Our target is a Nudix hydrolase domain-containing protein, and the sequence we use may be just one domain of it.

Here is the target: MPPPRPPAIRPLALCVFREGDRILVAHVVDRRGGALYHRPLGGGVEFGETAAAAVRREVREELGAEITDVALLGVLENLFVYEGEPRHEIVFVFDARLADAALYARDALPVTEEGDGWSDARWVALAEFAAGRERLVPGGLLELLGGR

And here is the starting design, a minibinder of 63 residues: MDFDDLSDEEKIERLRRLAEEAADRGDEEELTRIQREVVEVLPGMEVTLVFWPEGEIRLFLYR

The two are predicted to dock like this:
């Protein structure tokens, strides 16, 4: 019986785009098409890459889009259990603008995401998350966005 | 009452209060201790330290 793999710390970089009181999020759907939770675009920071470089790369990969005005909003150190396994994430959260203003007029932006159950990205009001009608991940993100 | 004797709901309430107090005084070491304690005694919880660029640090617990 192989020994369990030691838990790893995963550095993530997420990019928040705002339009009024809404943020752009993608979500995981269950097998019946219902959303389980929402997250901003982004992904793992690769070796030798800054977190800011990672968000630029991930937005290019996921939306085919360029960003401007990248600024750090804060950092989350998140501990939780997922599928019975302890998880530890260090999450760099950035504010940014989509360089192509036309993208703000679209209700949904197609997301290219290999191997994941993520849907298109959509604009969702922060009030939906604050009211508990929708779930925003990672934990701490809503508080970070509401406090500044 | 001894912490170990509290219900999960009571533990969560007490840890949230301690975390708020520690954050209000800027006590990062206590916040880190609380985060580890949540993992040990409330393993079904998500626990997050949030770091703002201005230096504020707060801890949040989610079910």
């Amino acid at each position: 019986m192989p020994p369990p793999r030691p838990p790893a710390i995963r550095p993530l970089a997420l990019c928040v785009f705002r339009e009024g009181d809404r943020i752009l999020v993608a979500h995981v759907v269950d097998r019946r098409g219902g959303a389980l939770y929402h997250r901003p675009l982004g992904g793992g920071v690769e070796f030798g890459e800054t977190a800011a470089a990672a968000v630029r790369r991930e937005v290019r990969e996921e939306l085919g889009a360029e960003i401007t005005d990248v600024a750090l909003l804060g950092v989350l150190e998140n501990l939780f259990v997922y599928e019975g396994e302890p998880r530890h994430e260090i999450v760099f959260v950035f504010d940014a603008r989509l360089a192509d203003a036309a993208l703000y007029a679209r209700d949904a932006l197609p997301v290219t995401e290999e191997g994941d159950g993520w849907s298109d990205a959509r604009w969702v009001a922060l009030a939906e998350f604050a009211a508990g009608r929708e779930r925003l991940v990672p934990g701490g993100l809503l508080e970070l966005l509401g406090g500044r | 009452m001894d912490f170990d004797d509290l219900s999960d709901e009571e533990k969560i309430e007490r840890l949230r209060r301690l975390a708020e107090e520690a954050a209000d005084r800027g006590d990062e070491e206590e916040l880190t201790r609380i985060q580890r304690e949540v993992v040990e005694v409330l393993p079904g919880m998500e626990v997050t330290l949030v770091f703002w660029p201005e230096g504020e640090i707060r801890l949040f617990l989610y079910r």

The site on the target takes in the strand residues L72 to V81 and R135, the loop residues P138 to G140, the helical E143 and L144, and R148 at the end of the chain. The binder lays its first strand alongside the target's, pairing backbone to backbone, with its second helix and second strand nearby. Every structure and outcome you will hear about is a model's prediction, plausible but never measured.

We edit the binder and compare each mutant with the parent sequence, meaning the best design so far. A mutant takes over that role only if it comes out ahead.

We begin with T48Y, in the binder's first strand, which is predicted to strongly disfavor binding. The threonine nestles against the target's L76, N78, G139 and G140, hydrogen bonding to N78 and the G139 backbone. With tyrosine, the model cannot place the binder with any confidence. Presumably the ring is too large for this snug, partly polar spot.

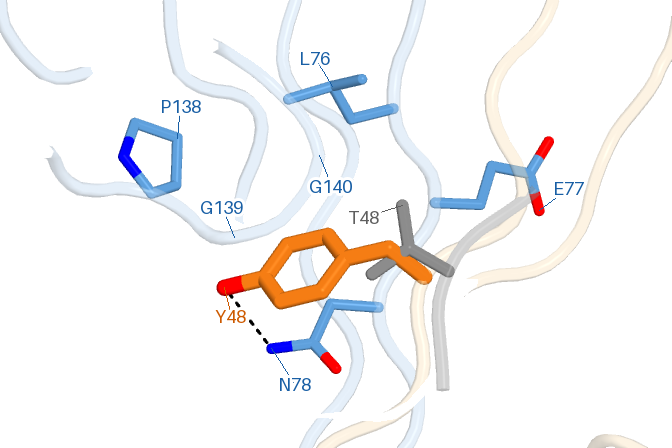
T48Y beside the target's L76, N78, G139 and G140, with the old side chain in gray, the new one in orange and target residues in blue. Dashes in these pictures mark polar contacts in a single prediction; a bond that most other predictions lack is treated as absent in the text.

Upon V47I, the complex is expected to form about as readily. Isoleucine keeps valine's backbone pairing and side-chain contact with the target's L79. It adds a backbone hydrogen bond to N78, while the binder's Q35, V39 and T48 each give up an interaction. Either branched hydrophobe seems to serve, and we keep valine.

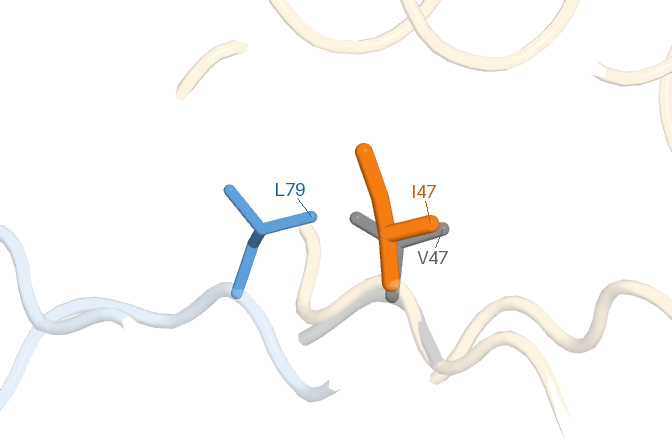
V47I with the target's L79.

Now take the mutant carrying L49W and Y62L: predicted binding is greatly diminished. Position 49 still pairs with the backbone of the target's E77. But Y62, on the binder's second strand, lies across the target's G139, G140 and E143 and hydrogen bonds to the latter two, whereas leucine reaches only G139. That loss is a likely contributor, though we cannot separate the two edits.

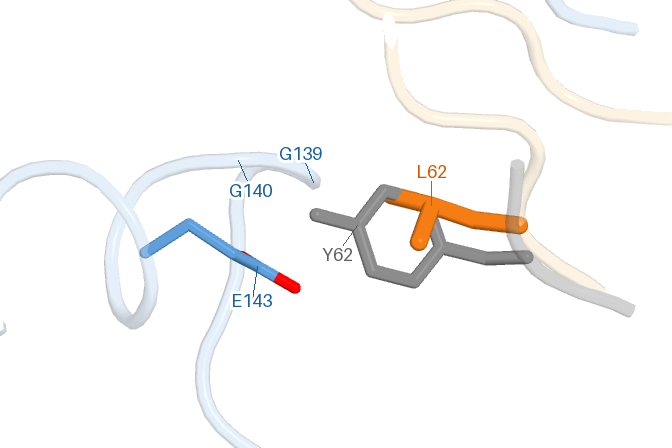
Y62L with the target's G139, G140 and E143.

Per the model, P43D with F60L probably impairs recognition of the target severely. The binder's loop proline only grazes the target's V81, and aspartate finds no lasting partner. Leucine, like phenylalanine, rests against the target's E143. Elsewhere, the binder's T48 and V50 lose touch with G140, its E54 loses a salt bridge to R148, and its R58 approaches that same positive residue. Either edit could be behind this shift.

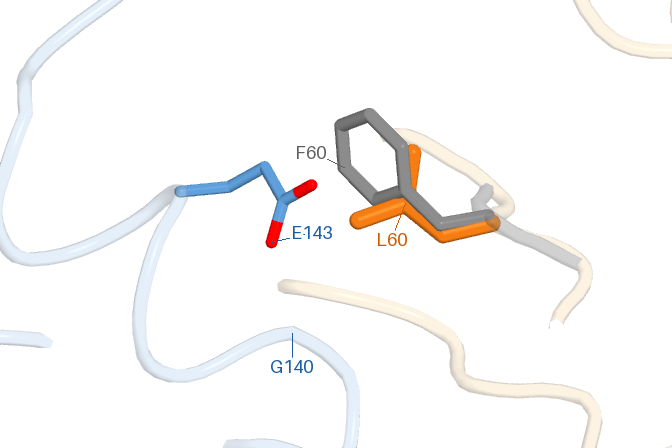
F60L with the target's G140 and E143.

In the P53Y variant, the binder's predicted hold on the target is far weaker. Proline, in the loop after the first strand, touches the target's L73. Tyrosine keeps that contact, reaches L72 and adds a backbone hydrogen bond to L73, so the contacts don't explain the result. Perhaps the loop depends on proline's rigidity.

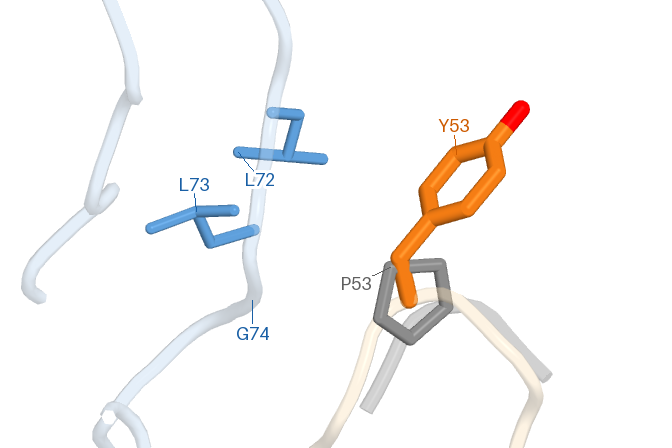
P53Y with the target's L72, L73 and G74.

Once Y62K is made, the modelled interaction is undermined. Lysine merely brushes the target's L136 and G139, and tyrosine's hydrogen bonds to G140 and E143 are gone. You might expect a salt bridge to E143, but none appears. Glycines leave the backbone exposed, and a flat ring probably covers it better than a flexible chain does.

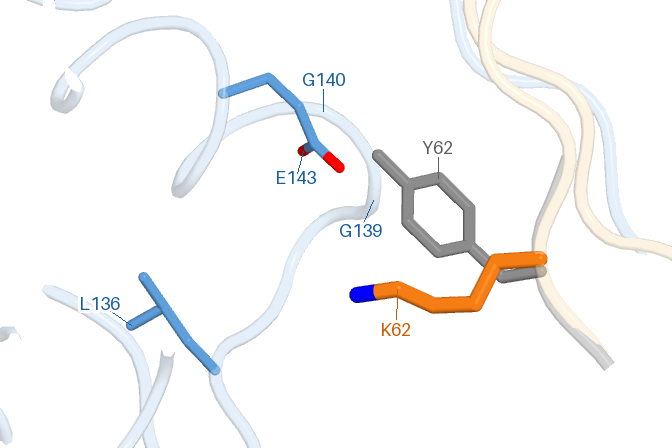
Y62K with the target's L136, G139, G140 and E143.

W52L, at the end of the binder's first strand, is computed to disfavor binding heavily. Tryptophan lies against the target's L144 and R148, and with leucine no reliable binding arrangement emerges. An aromatic face can suit both a leucine and an arginine, so being hydrophobic may not be enough here.

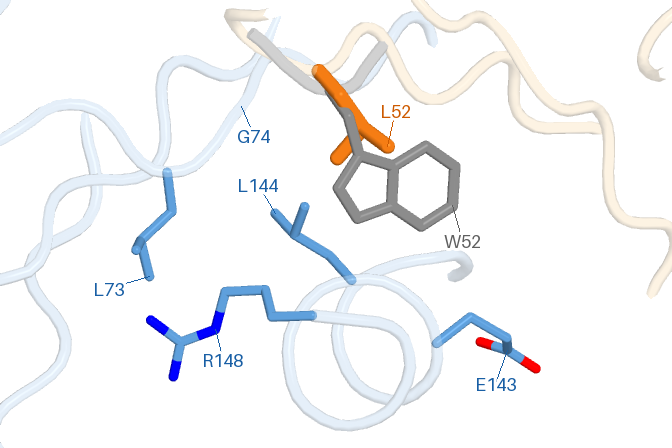
W52L with the target's L73, E143, L144 and R148.

Upon L49S and F51L together, the complex is predicted to form less readily. Both positions keep their backbone pairing, and serine gains a hydrogen bond and side-chain contact with the target's E77. Leucine, however, loses phenylalanine's contacts with V75 and E77, and the binder's Q35 and E46 lose hydrogen bonds. These losses may outweigh the gain, but neither edit can be singled out.

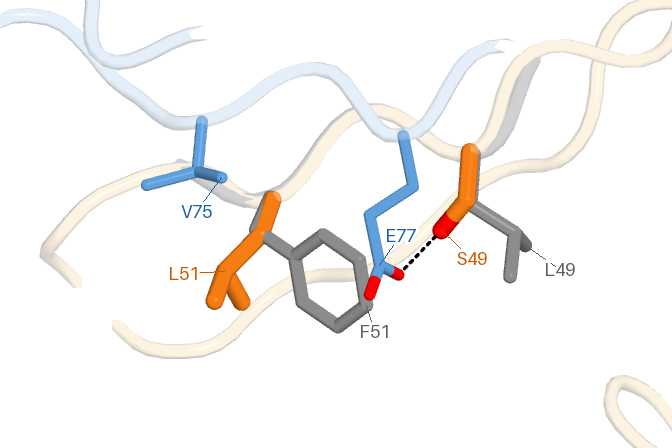
F51L and L49S with the target's V75 and E77.

For the mutant E56V, computed binding is diminished. This glutamate, on the binder's second strand, forms a salt bridge with the target's R148. Valine still touches the arginine but cannot pair with its charge, which is the likely cost.

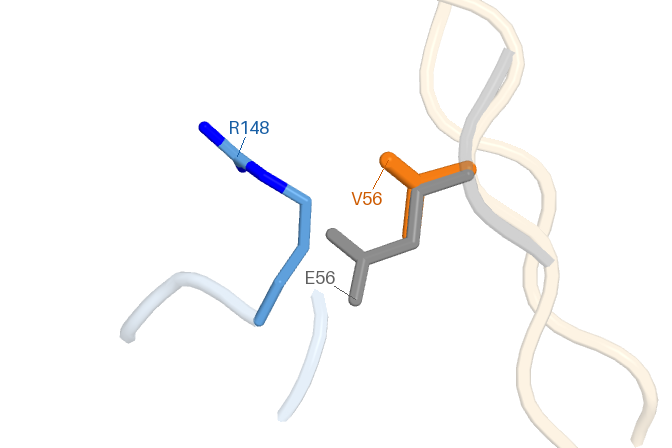
E56V with the target's R148.

According to the model, F51R probably enhances recognition of the target. Phenylalanine sits against the target's V75 and E77 but offers the acid no charged partner. Arginine preserves the backbone pairing and contact with V75 and forms a salt bridge with E77, while the binder's L49 now leans on E77 too. A long nonpolar stem with a positive tip seems to suit both neighbors. This mutant becomes the parent sequence.

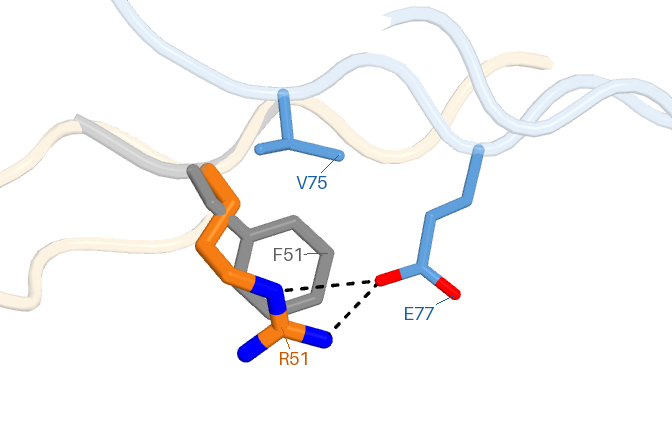
F51R with the target's V75 and E77.

In the Q35M variant, the binder's hold is predicted to be stronger. Glutamine, on the second helix, touches the target's L79 and hydrogen bonds to the E77 backbone. Methionine gives up that bond and keeps the L79 contact. Plausibly, a nonpolar neighbor for the leucine is worth more than the hydrogen bond. The parent sequence now carries F51R and Q35M.

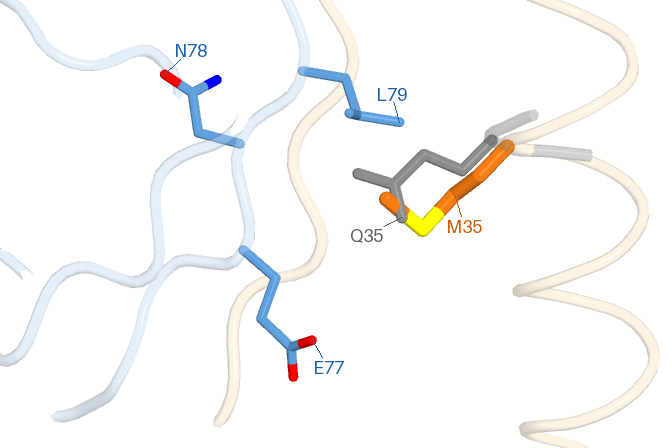
Q35M with the target's E77, N78 and L79.

Once V50Y is made, the computed interaction is badly undermined. Valine, in the first strand, fits among the target's L76, G140 and L144. Tyrosine trades L144 for E143 and hydrogen bonds to the G140 backbone, while the binder's R51 loses side-chain contact with V75. The ring probably overfills a space suited to a small hydrophobe.

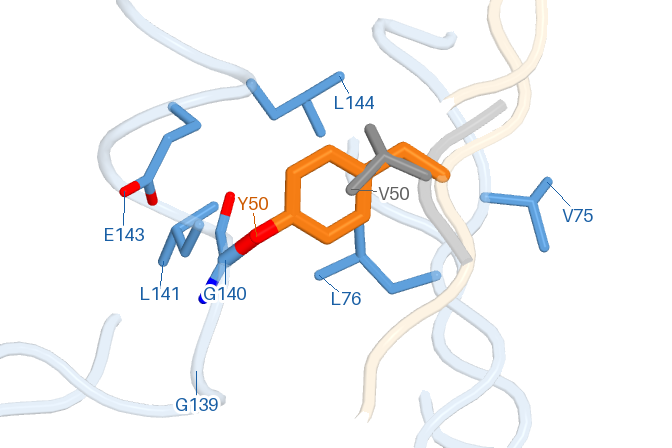
V50Y with the target's L76, G140, E143 and L144.

L49F, within the binder's paired strand, is expected to disfavor binding. Phenylalanine meets the target's E77 just as leucine does, through backbone and side chain. Next door, though, the binder's V50 loses contact with G140, and its R51 stops resting against V75. The ring may nudge the strand out of its best fit.

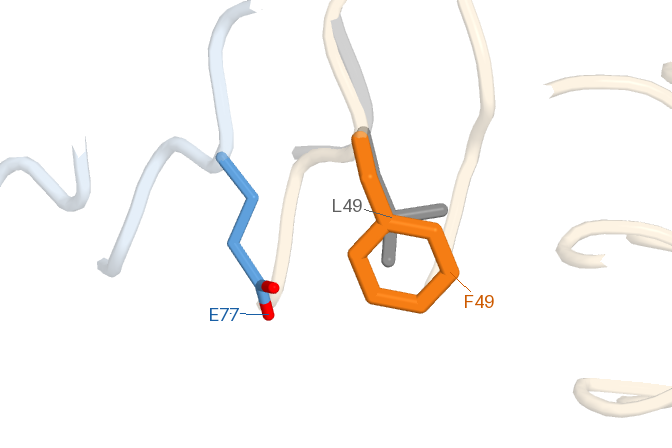
L49F with the target's E77.

Upon W52Y, the modelled complex forms about as readily. Tyrosine retains tryptophan's contacts with the target's L144 and R148, although the binder's V39 slips away from L79. Set beside W52L, this suggests that the aromatic ring is what matters. The parent sequence keeps tryptophan.

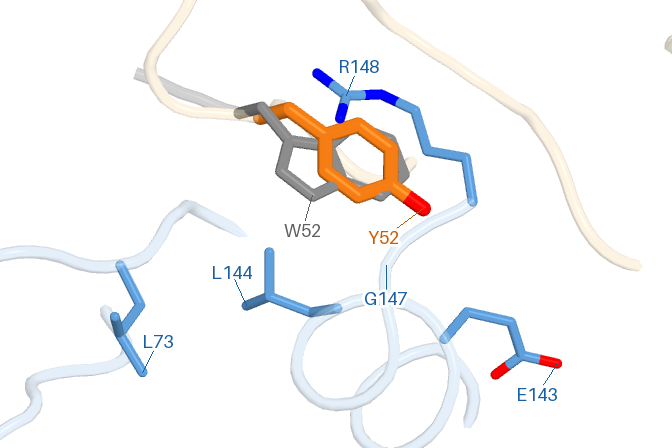
W52Y with the target's L144 and R148.

With the mutant V39A, predicted binding is essentially preserved. Valine, on the second helix, rests against the target's L79, which alanine hardly reaches. That contact appears dispensable, perhaps because the binder's M35 and V47 also cover L79. With nothing gained, valine stays.

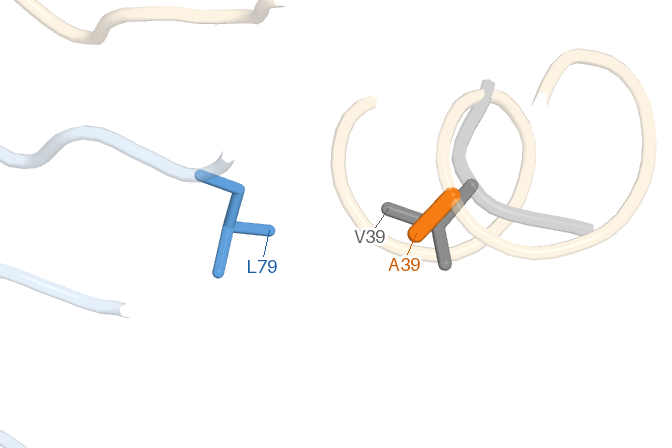
V39A with the target's L79.

Per the model, E56D probably leaves recognition intact. Aspartate is shorter than glutamate but still forms the salt bridge with the target's R148. Recall E56V: charge seems to count for more than length here. The parent sequence is unchanged.

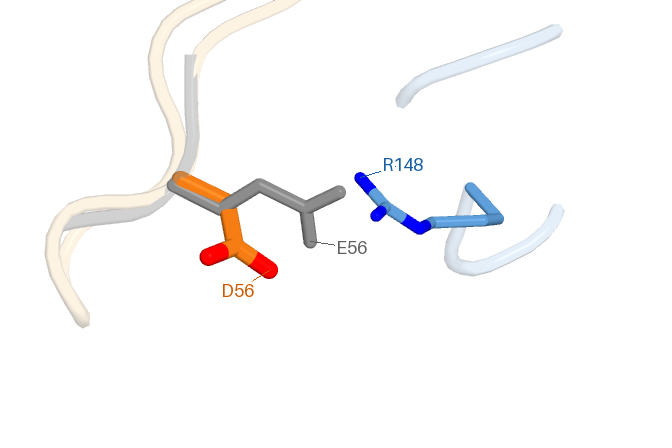
E56D with the target's R148.

In the variant with E46Q and R51Y, the expected hold on the target is weaker. The binder's E46 forms a salt bridge with the target's R135, hydrogen bonds to N78 and G139, and touches F80; glutamine keeps only the F80 contact. Tyrosine at 51 stays against V75 but replaces the salt bridge to E77 with a hydrogen bond. Both edits remove a charge pair, so either or both could be responsible.

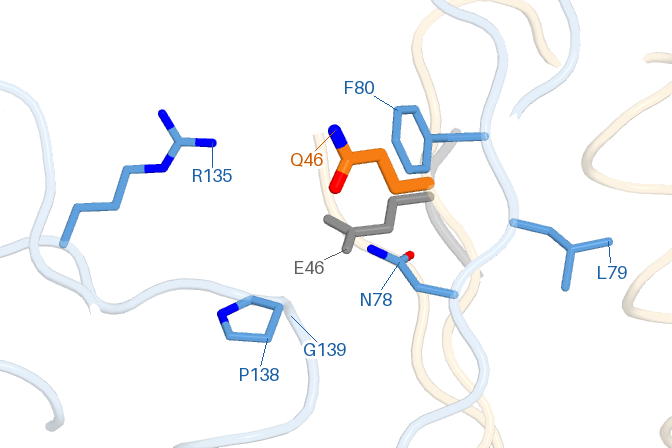
E46Q with the target's N78, F80, R135 and G139.

Once L49F and F60D are made together, the predicted interaction is severely undermined. Position 49 keeps its contacts with the target's E77, but aspartate at 60 puts a negative charge beside the target's E143, where a ring sits in the parent sequence. The binder's Y62 loses its hydrogen bond to E143, and its E46 loses the salt bridge to R135. L49F alone costs less, so F60D probably adds to the damage, plausibly through repulsion.

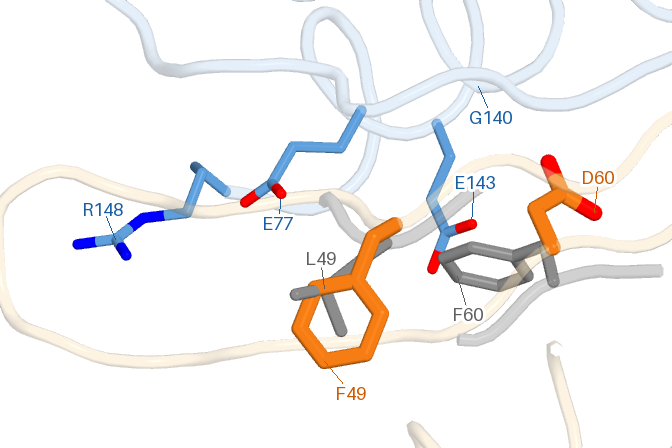
L49F and F60D with the target's E77, G140 and E143.

G44E with E54D, in the loops flanking the binder's first strand, is predicted to favor binding. Glycine has no persistent contact, and glutamate only skims the target's V81. Aspartate at 54 keeps glutamate's salt bridge to the target's R148. Such small contact changes don't explain the gain, and we cannot credit either edit alone. Both are carried forward.

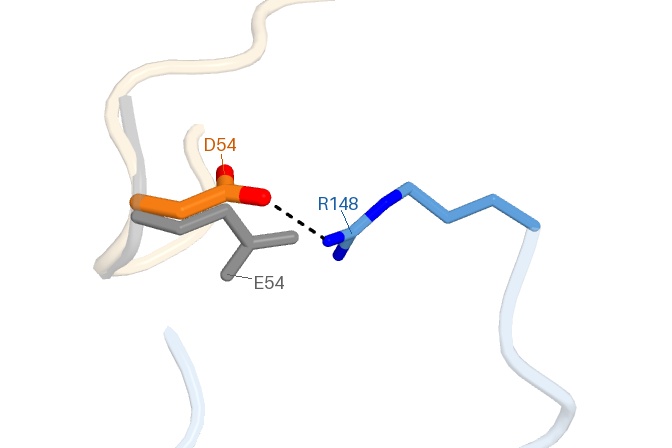
E54D with the target's R148.

That gives us the best design overall, carrying Q35M, G44E, F51R and E54D. It is predicted to bind far better than the starting design, and the model is confident about its interface.

Here is its sequence: MDFDDLSDEEKIERLRRLAEEAADRGDEEELTRIMREVVEVLPEMEVTLVRWPDGEIRLFLYR

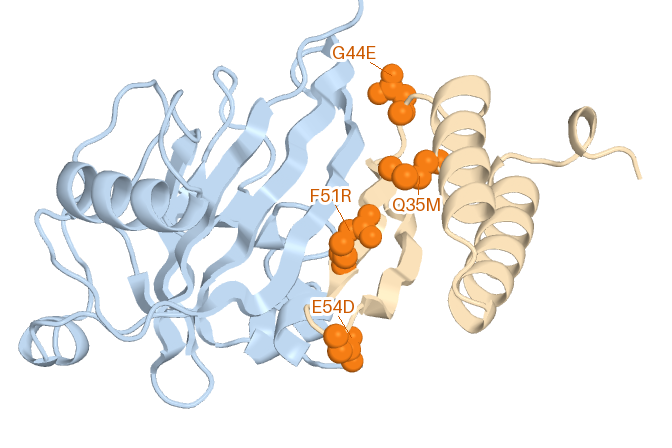
The whole final complex, with the target in pale blue, the binder in pale orange and side chains that differ from the start as orange spheres.

So what does this target want from a binder? The predictions favor a strand whose positions 47, 49 and 51 pair with the backbone of the target's L79, E77 and V75. Along that binder strand, they favor a small polar threonine at 48, a compact valine at 50, leucine at 49, valine or isoleucine at 47, and an aromatic ring at 52 against the target's L144 and R148. Around it, they favor methionine at 35 beside the target's L79, proline at 53, and tyrosine at 62 over the target's glycine loop. Position 39 tolerates a smaller side chain.

They also favor matched charges: arginine at the binder's 51 for the target's E77, and an acid at 56 for R148. With less direct evidence, they support acids at 46 and 54, facing the target's R135 and R148, and phenylalanine at 60.

What they advise against is a bulky ring at the binder's 48, 49, 50 or 53, losing the ring at 52 or 62, removing the charge at 56, and probably placing an acid next to the target's E143. An extra hydrogen bond is no guarantee of a better design; in these predictions, a side chain's size and charge have to suit its surroundings.